# Mutating a minibinder against E. coli YcgZ

The target is YcgZ, a probable two-component-system connector protein from Escherichia coli.

Target sequence: MHQNSVTLDSAGAITRYFAKANLHTQQETLGEIVTEILKDGRNLSRKSLCAKLLCRLEHATGEEEQKHYNALIGLLFE

The site combines a helix running through target Q27 to K39, a loop at N43 to S45, the following R46 and L49, and the C-terminal L75, L76 and E78.

Starting binder, 69 residues: DSDEDDDEADDADLEDLSDRQLRIIYDILGFAMARRRRAGALSRGLRRAFRSQMRRIERVLRRRRRRRA

Predicted structure:
Amino acid sequence: MHQNSVTLDSAGAITRYFAKANLHTQQETLGEIVTEILKDGRNLSRKSLCAKLLCRLEHATGEEEQKHYNALIGLLFE
Amino acid sequence: DSDEDDDEADDADLEDLSDRQLRIIYDILGFAMARRRRAGALSRGLRRAFRSQMRRIERVLRRRRRRRA
Repeated sequence: MHQNSVTLDSAGAITRYFAKANLHTQQETLGEIVTEILKDGRNLSRKSLCAKLLCRLEHATGEEEQKHYNALIGLLFE
Repeated sequence: DSDEDDDEADDADLEDLSDRQLRIIYDILGFAMARRRRAGALSRGLRRAFRSQMRRIERVLRRRRRRRA
């Protein structure tokens, strides 16, 4: 288990990656969404951001993905 | 290419967002722009679009502070 190359450096490396992946995933998701809106020539608004997040939530295939998008929606809507 | 010509009508769409929400969006815009610049994927048009949205947010936040001050 500790020797598995995927779990390189055992639990410490996985724990750090998971925490950073969650942070990076949130920043990446919002960054992708704002970039898409701007490439379409649209302004950022609550509506444009919500529409993108709801679309991604509808296509989410796992509980972790759904929690991720729900958390982002809550962040923008409280 | 005008720094003064902001779309004030478009700022109304931002008024539905709290100061915290606007700051989060502002930070995400900076993060996304910096990431694209490092990857060599930030066109001048896209950079201008990022900056335009950041200026919209700054204007709304400044207007809210001015009303309080």

The binder's second helix lies against the site's hydrophobic residues, while its first and third helices reach the target loop. All structures here are predictions, and every effect on binding is computed from them rather than measured. Mutations always refer to the binder, and the parent is the best design so far.

## 1. I25W

I25W reduces predicted target engagement relative to the parent. Like isoleucine, the tryptophan in helix 2 rests against target L49 and L76, but binder Q21 loses target L76 and binder L17 loses target R46. The larger ring probably displaces its neighbours, and I25 stays.

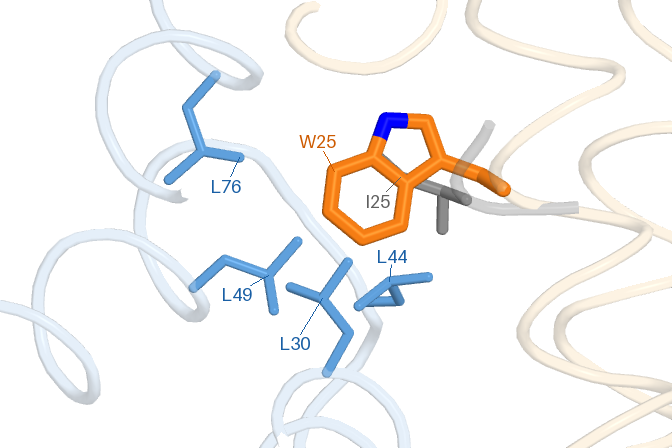
I25W beside target L30, L44, L49 and L76, with the old side chain gray, the new one orange and target residues blue. Here and below, any dashes link polar atoms that lie close in one sampled model; only those that persist from model to model count as bonds in the text.

## 2. D16Q

The D16Q variant is predicted to bind about as well as the parent, which is retained. Either side chain in helix 1 lies against target R46, so a negative charge seems unnecessary here.

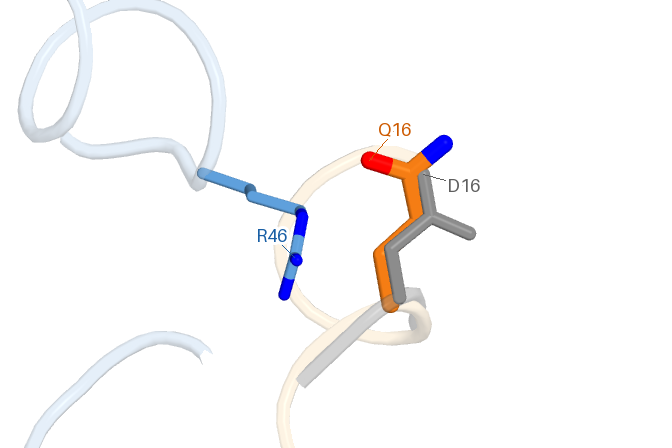
D16Q beside target R46.

## 3. D16E and R56Y

Relative to the parent, D16E with R56Y gives an equivalent binder in the model, and neither is kept. E16 lets go of target R46, and Y56 in helix 3 loses the arginine's contacts with target N43 and L44. New hydrogen bonds from helix 1 to target S45 and R46 may compensate.

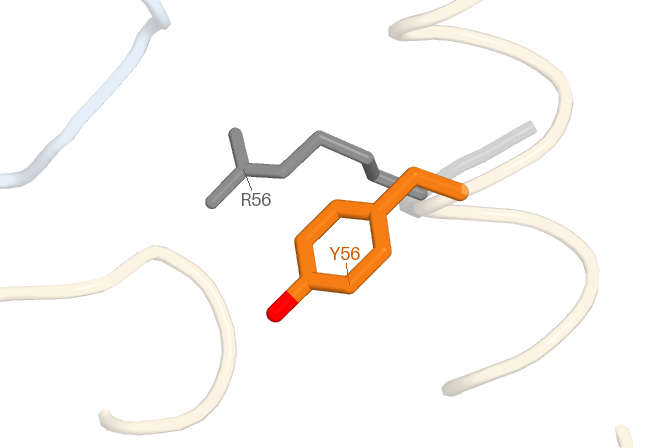
R56Y, with the old binder overlaid on the new pose and no target residue near enough to draw.

## 4. D10Y, L17D and I28W

With D10Y, L17D and I28W, the binder is predicted to fall far short of the parent. Y10 gives up a hydrogen bond to target N43, although D17 gains a salt bridge to target R46. W28 shifts from target Q27 and V34 toward L49, L75 and L76, and binder I24 loses target L75. Crowding along helix 2 is plausible, but the mutations cannot be separated, and all are dropped.

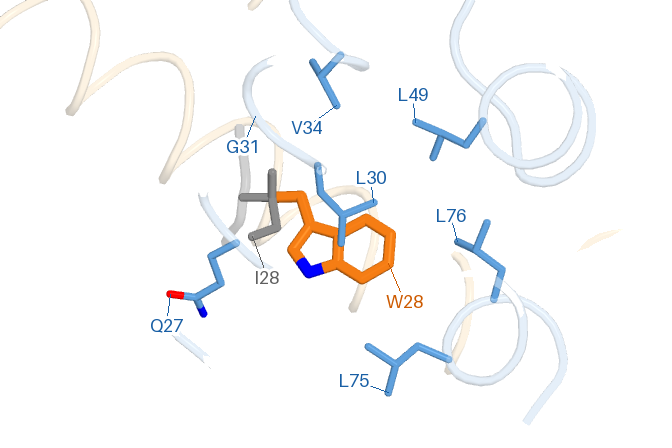
I28W among target Q27, L30, V34, L49, L75 and L76.

## 5. D5R and L17F

For D5R with L17F, predicted affinity improves, and this variant becomes the parent. In the loop after helix 1, leucine touches only target R46, whereas phenylalanine also reaches S45 and F77. Position 5 makes no lasting contact before or after, so the broad aromatic face is the likelier cause, though it is not tested alone.

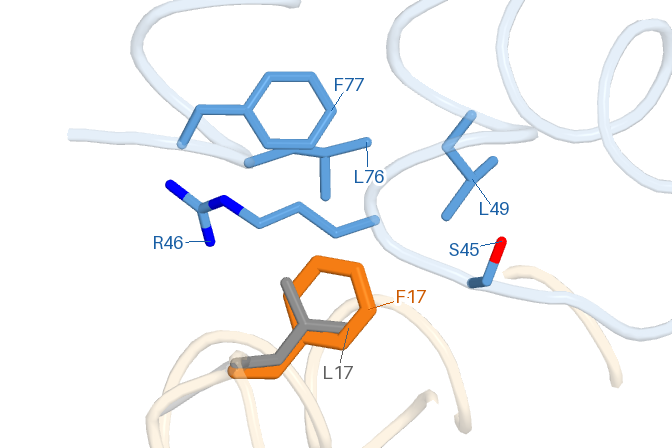
L17F among target S45, R46, L49, L76 and F77.

## 6. L14R and L29I

Together, L14R and L29I reduce modelled engagement and are discarded. R14 in helix 1 hydrogen-bonds to the backbone of target L44, which leucine only grazes. I29 in helix 2 keeps target L44 but loses V34. Branching nearer the backbone may fit this surface less well, although R14 could share the blame.

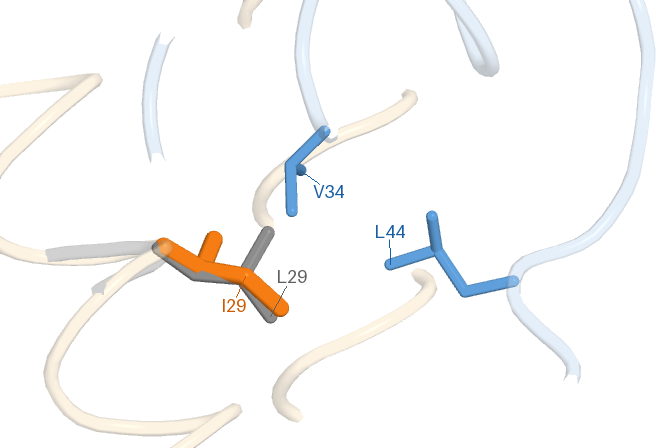
L29I beside target V34 and L44, with the old binder overlaid on the new pose.

## 7. F17L and R56W

The variant carrying F17L and R56W is a weaker predicted binder than the parent, which stands. Restoring leucine gives up target S45 and F77. W56 still leans on target N43 but lacks the hydrogen bond to the L44 backbone. Either loss could matter.

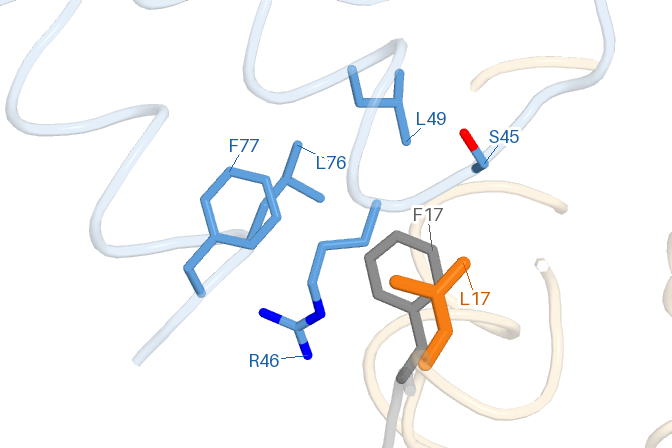
F17L among target S45, R46, L49, L76 and F77.

## 8. F17L, I28V and R36Q

Relative to the parent, F17L, I28V and R36Q leave expected binding about equal, and none is kept. L17 again touches only target R46, while V28 holds target L30 and V34 without Q27. Q36 stays on target T35 and removes a positive charge near K39. The helix 2 changes may offset the loss of the ring.

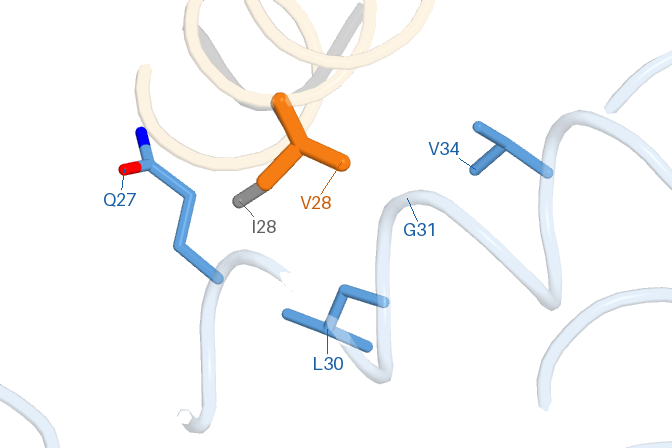
I28V among target Q27, L30, G31 and V34.

## 9. L14V and F17V

With L14V and F17V, the binder greatly underperforms the parent in the prediction, so both are dropped. Position 14 only brushes target L44 either way. V17, however, loses target S45 and F77 and scarcely reaches R46, and binder D16 also comes off that arginine. Valine is probably too short to seat this loop.

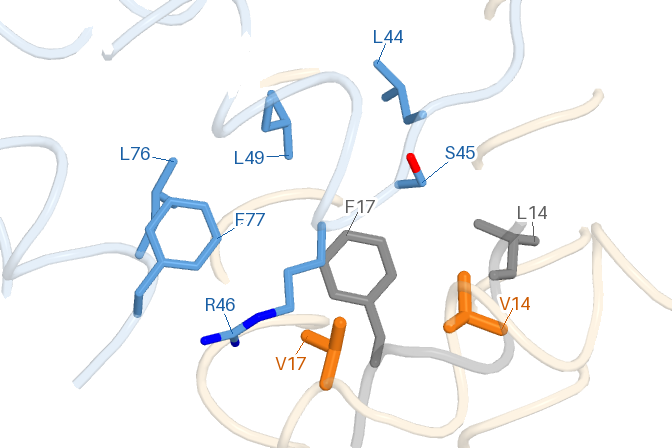
F17V and L14V near target L44, S45, R46 and F77.

## 10. I28V

For I28V alone, computed affinity improves slightly, making this the new parent. Valine keeps target L30 and V34 and gives up Q27, while binder I25 regains target L76. A smaller side chain may let helix 2 settle more comfortably.

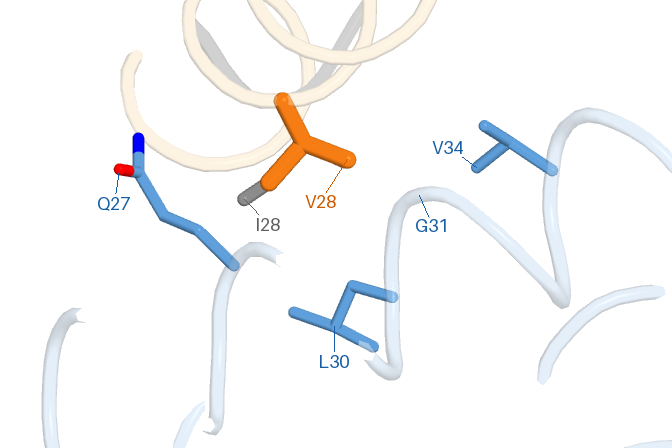
I28V beside target Q27, L30, G31 and V34.

## 11. D16E

D16E leaves predicted engagement comparable to the parent's and is not adopted. The longer acid forms a salt bridge with target R46 in place of a backbone hydrogen bond. Meanwhile binder F17 loses target F77 and binder Q21 loses its hydrogen bonds, which may cancel any benefit.

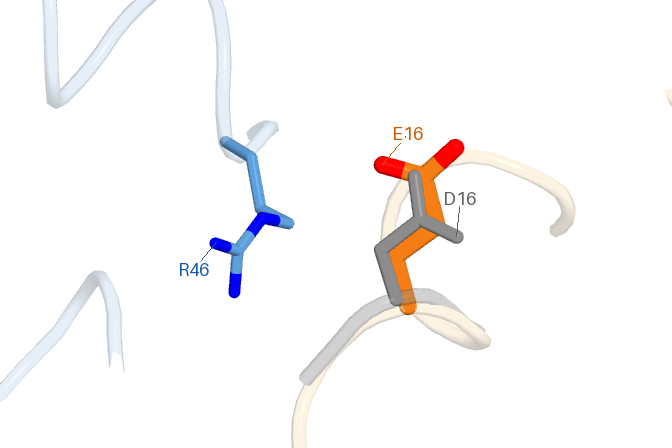
D16E beside target R46.

## 12. R36E and A49R

The variant with R36E and A49R is modelled as binding much like the parent, which stays. E36 replaces a like-charge pairing with a salt bridge to target K39. R49 in helix 3 keeps alanine's contact with target L38 and adds a hydrogen bond to its backbone. Both look favorable, but binder R35 loses its salt bridge to target E28, and binder F17 slips off target F77.

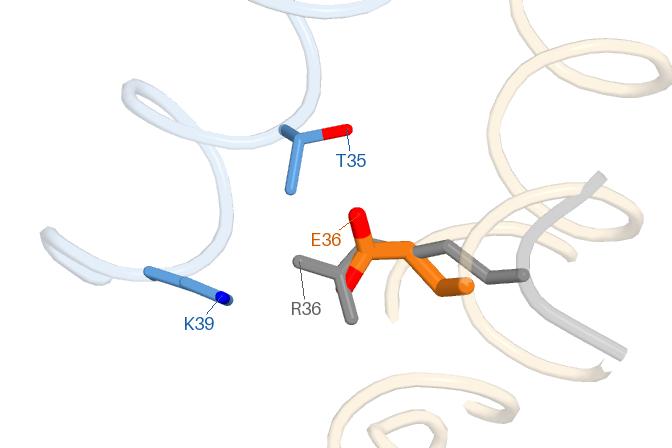
R36E beside target T35 and K39.

## 13. R36E, R47E and R56Y

Relative to the parent, R36E, R47E and R56Y make an equivalent predicted binder and are not carried forward. E36 again pairs with target K39, and position 47 stays out of the interface. Y56 again abandons target N43 and L44, so gains and losses may balance.

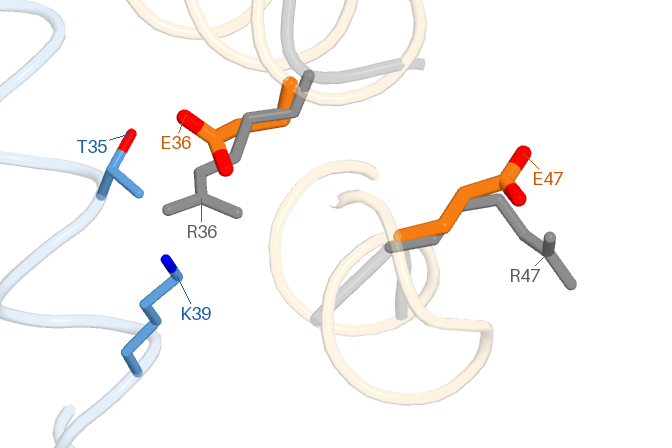
R36E and R47E with target T35 and K39, the old binder overlaid on the new pose.

## 14. R35H

With R35H, the binder is expected to perform like the parent, and R35 stays. Histidine loses the salt bridge from helix 2 to target E28 and finds no other partner, suggesting that this pair contributes little.

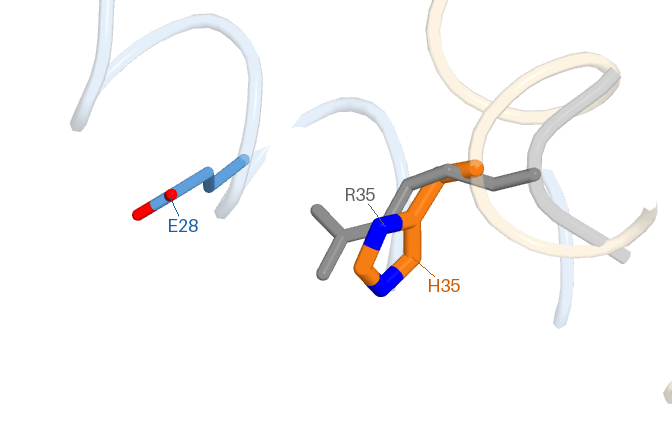
R35H near target E28.

## 15. Q53T

For Q53T, predicted affinity declines sharply, and Q53 is retained. From helix 3, glutamine lies against target L38, N43 and L44, hydrogen-bonding to N43 and the L44 backbone. Threonine keeps only the packing against L44. Its short hydroxyl side chain apparently cannot replace an amide that reaches into the target loop.

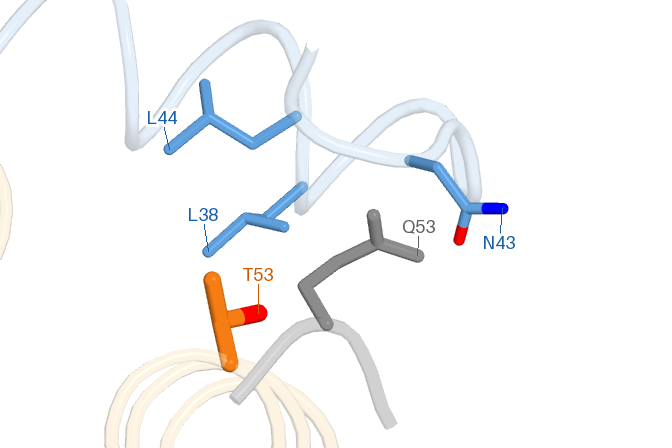
Q53T among target L38, N43 and L44.

## 16. D13E, Q21V and R36E

D13E, Q21V and R36E slightly improve modelled engagement, and all pass into the new parent. E13 stays on target S45, and E36 pairs with target K39. V21 trades glutamine's hydrogen bonds to the target L76 and E78 backbones for packing against E78, while binder S18 and R20 gain a hydrogen bond and a salt bridge, respectively, to that residue. This rearrangement may help, but no single mutation can be credited.

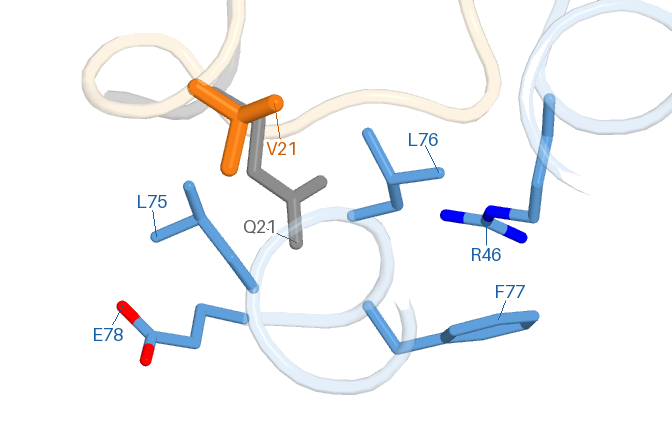
Q21V among target R46, L75, L76, F77 and E78.

## 17. D10A

The D10A variant is essentially no different from the parent in predicted binding, and is not kept. Aspartate in helix 1 only skims target N43 by now, so alanine, which makes no lasting contact, probably has little to lose.

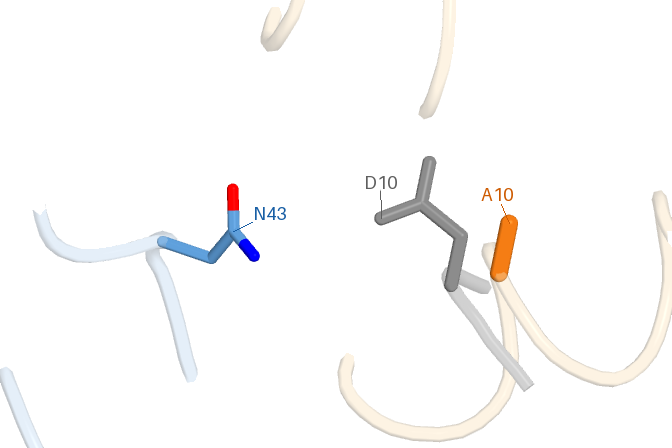
D10A near target N43.

## The final design

The best design is variant 16, carrying D5R, D13E, L17F, Q21V, I28V and R36E. It is predicted to bind far better than the start, with a confidently modelled interface.

Final sequence: DSDERDDEADDAELEDFSDRVLRIIYDVLGFAMARERRAGALSRGLRRAFRSQMRRIERVLRRRRRRRA

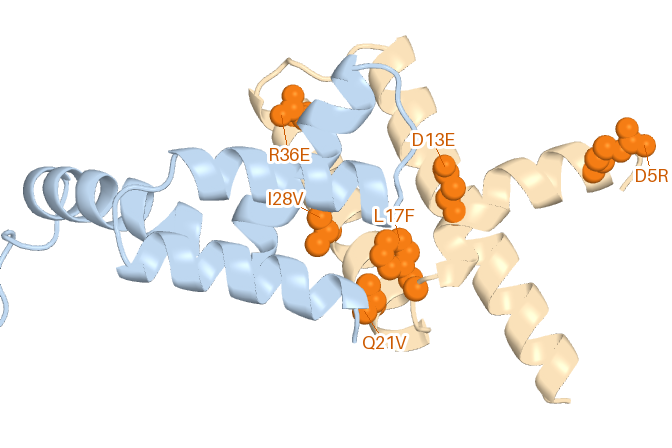
The final complex, with the target pale blue, the binder pale orange and side chains that differ from the start as orange spheres.

## What YcgZ wants from a binder

The predictions favor a hydrophobic helix with an anchor on either side. The clearest anchor is binder Q53, whose amide hydrogen-bonds to target N43 and L44. The other appears to be an aromatic ring at binder position 17, against target S45 and R46, although that evidence comes from combined mutations.

Along helix 2, the models favor modest aliphatic side chains: isoleucine at 25, valine at 28 against target L30 and V34, and probably leucine at 29 against target V34 and L44. Glutamate at binder 36 complements target K39, but added salt bridges do not reliably improve predicted binding, and binder positions 16 and 35 tolerate the substitutions tried.

The predictions argue against tryptophan at binder 25 and threonine at 53 and, less certainly, against tryptophan at 28 or a short side chain at 17.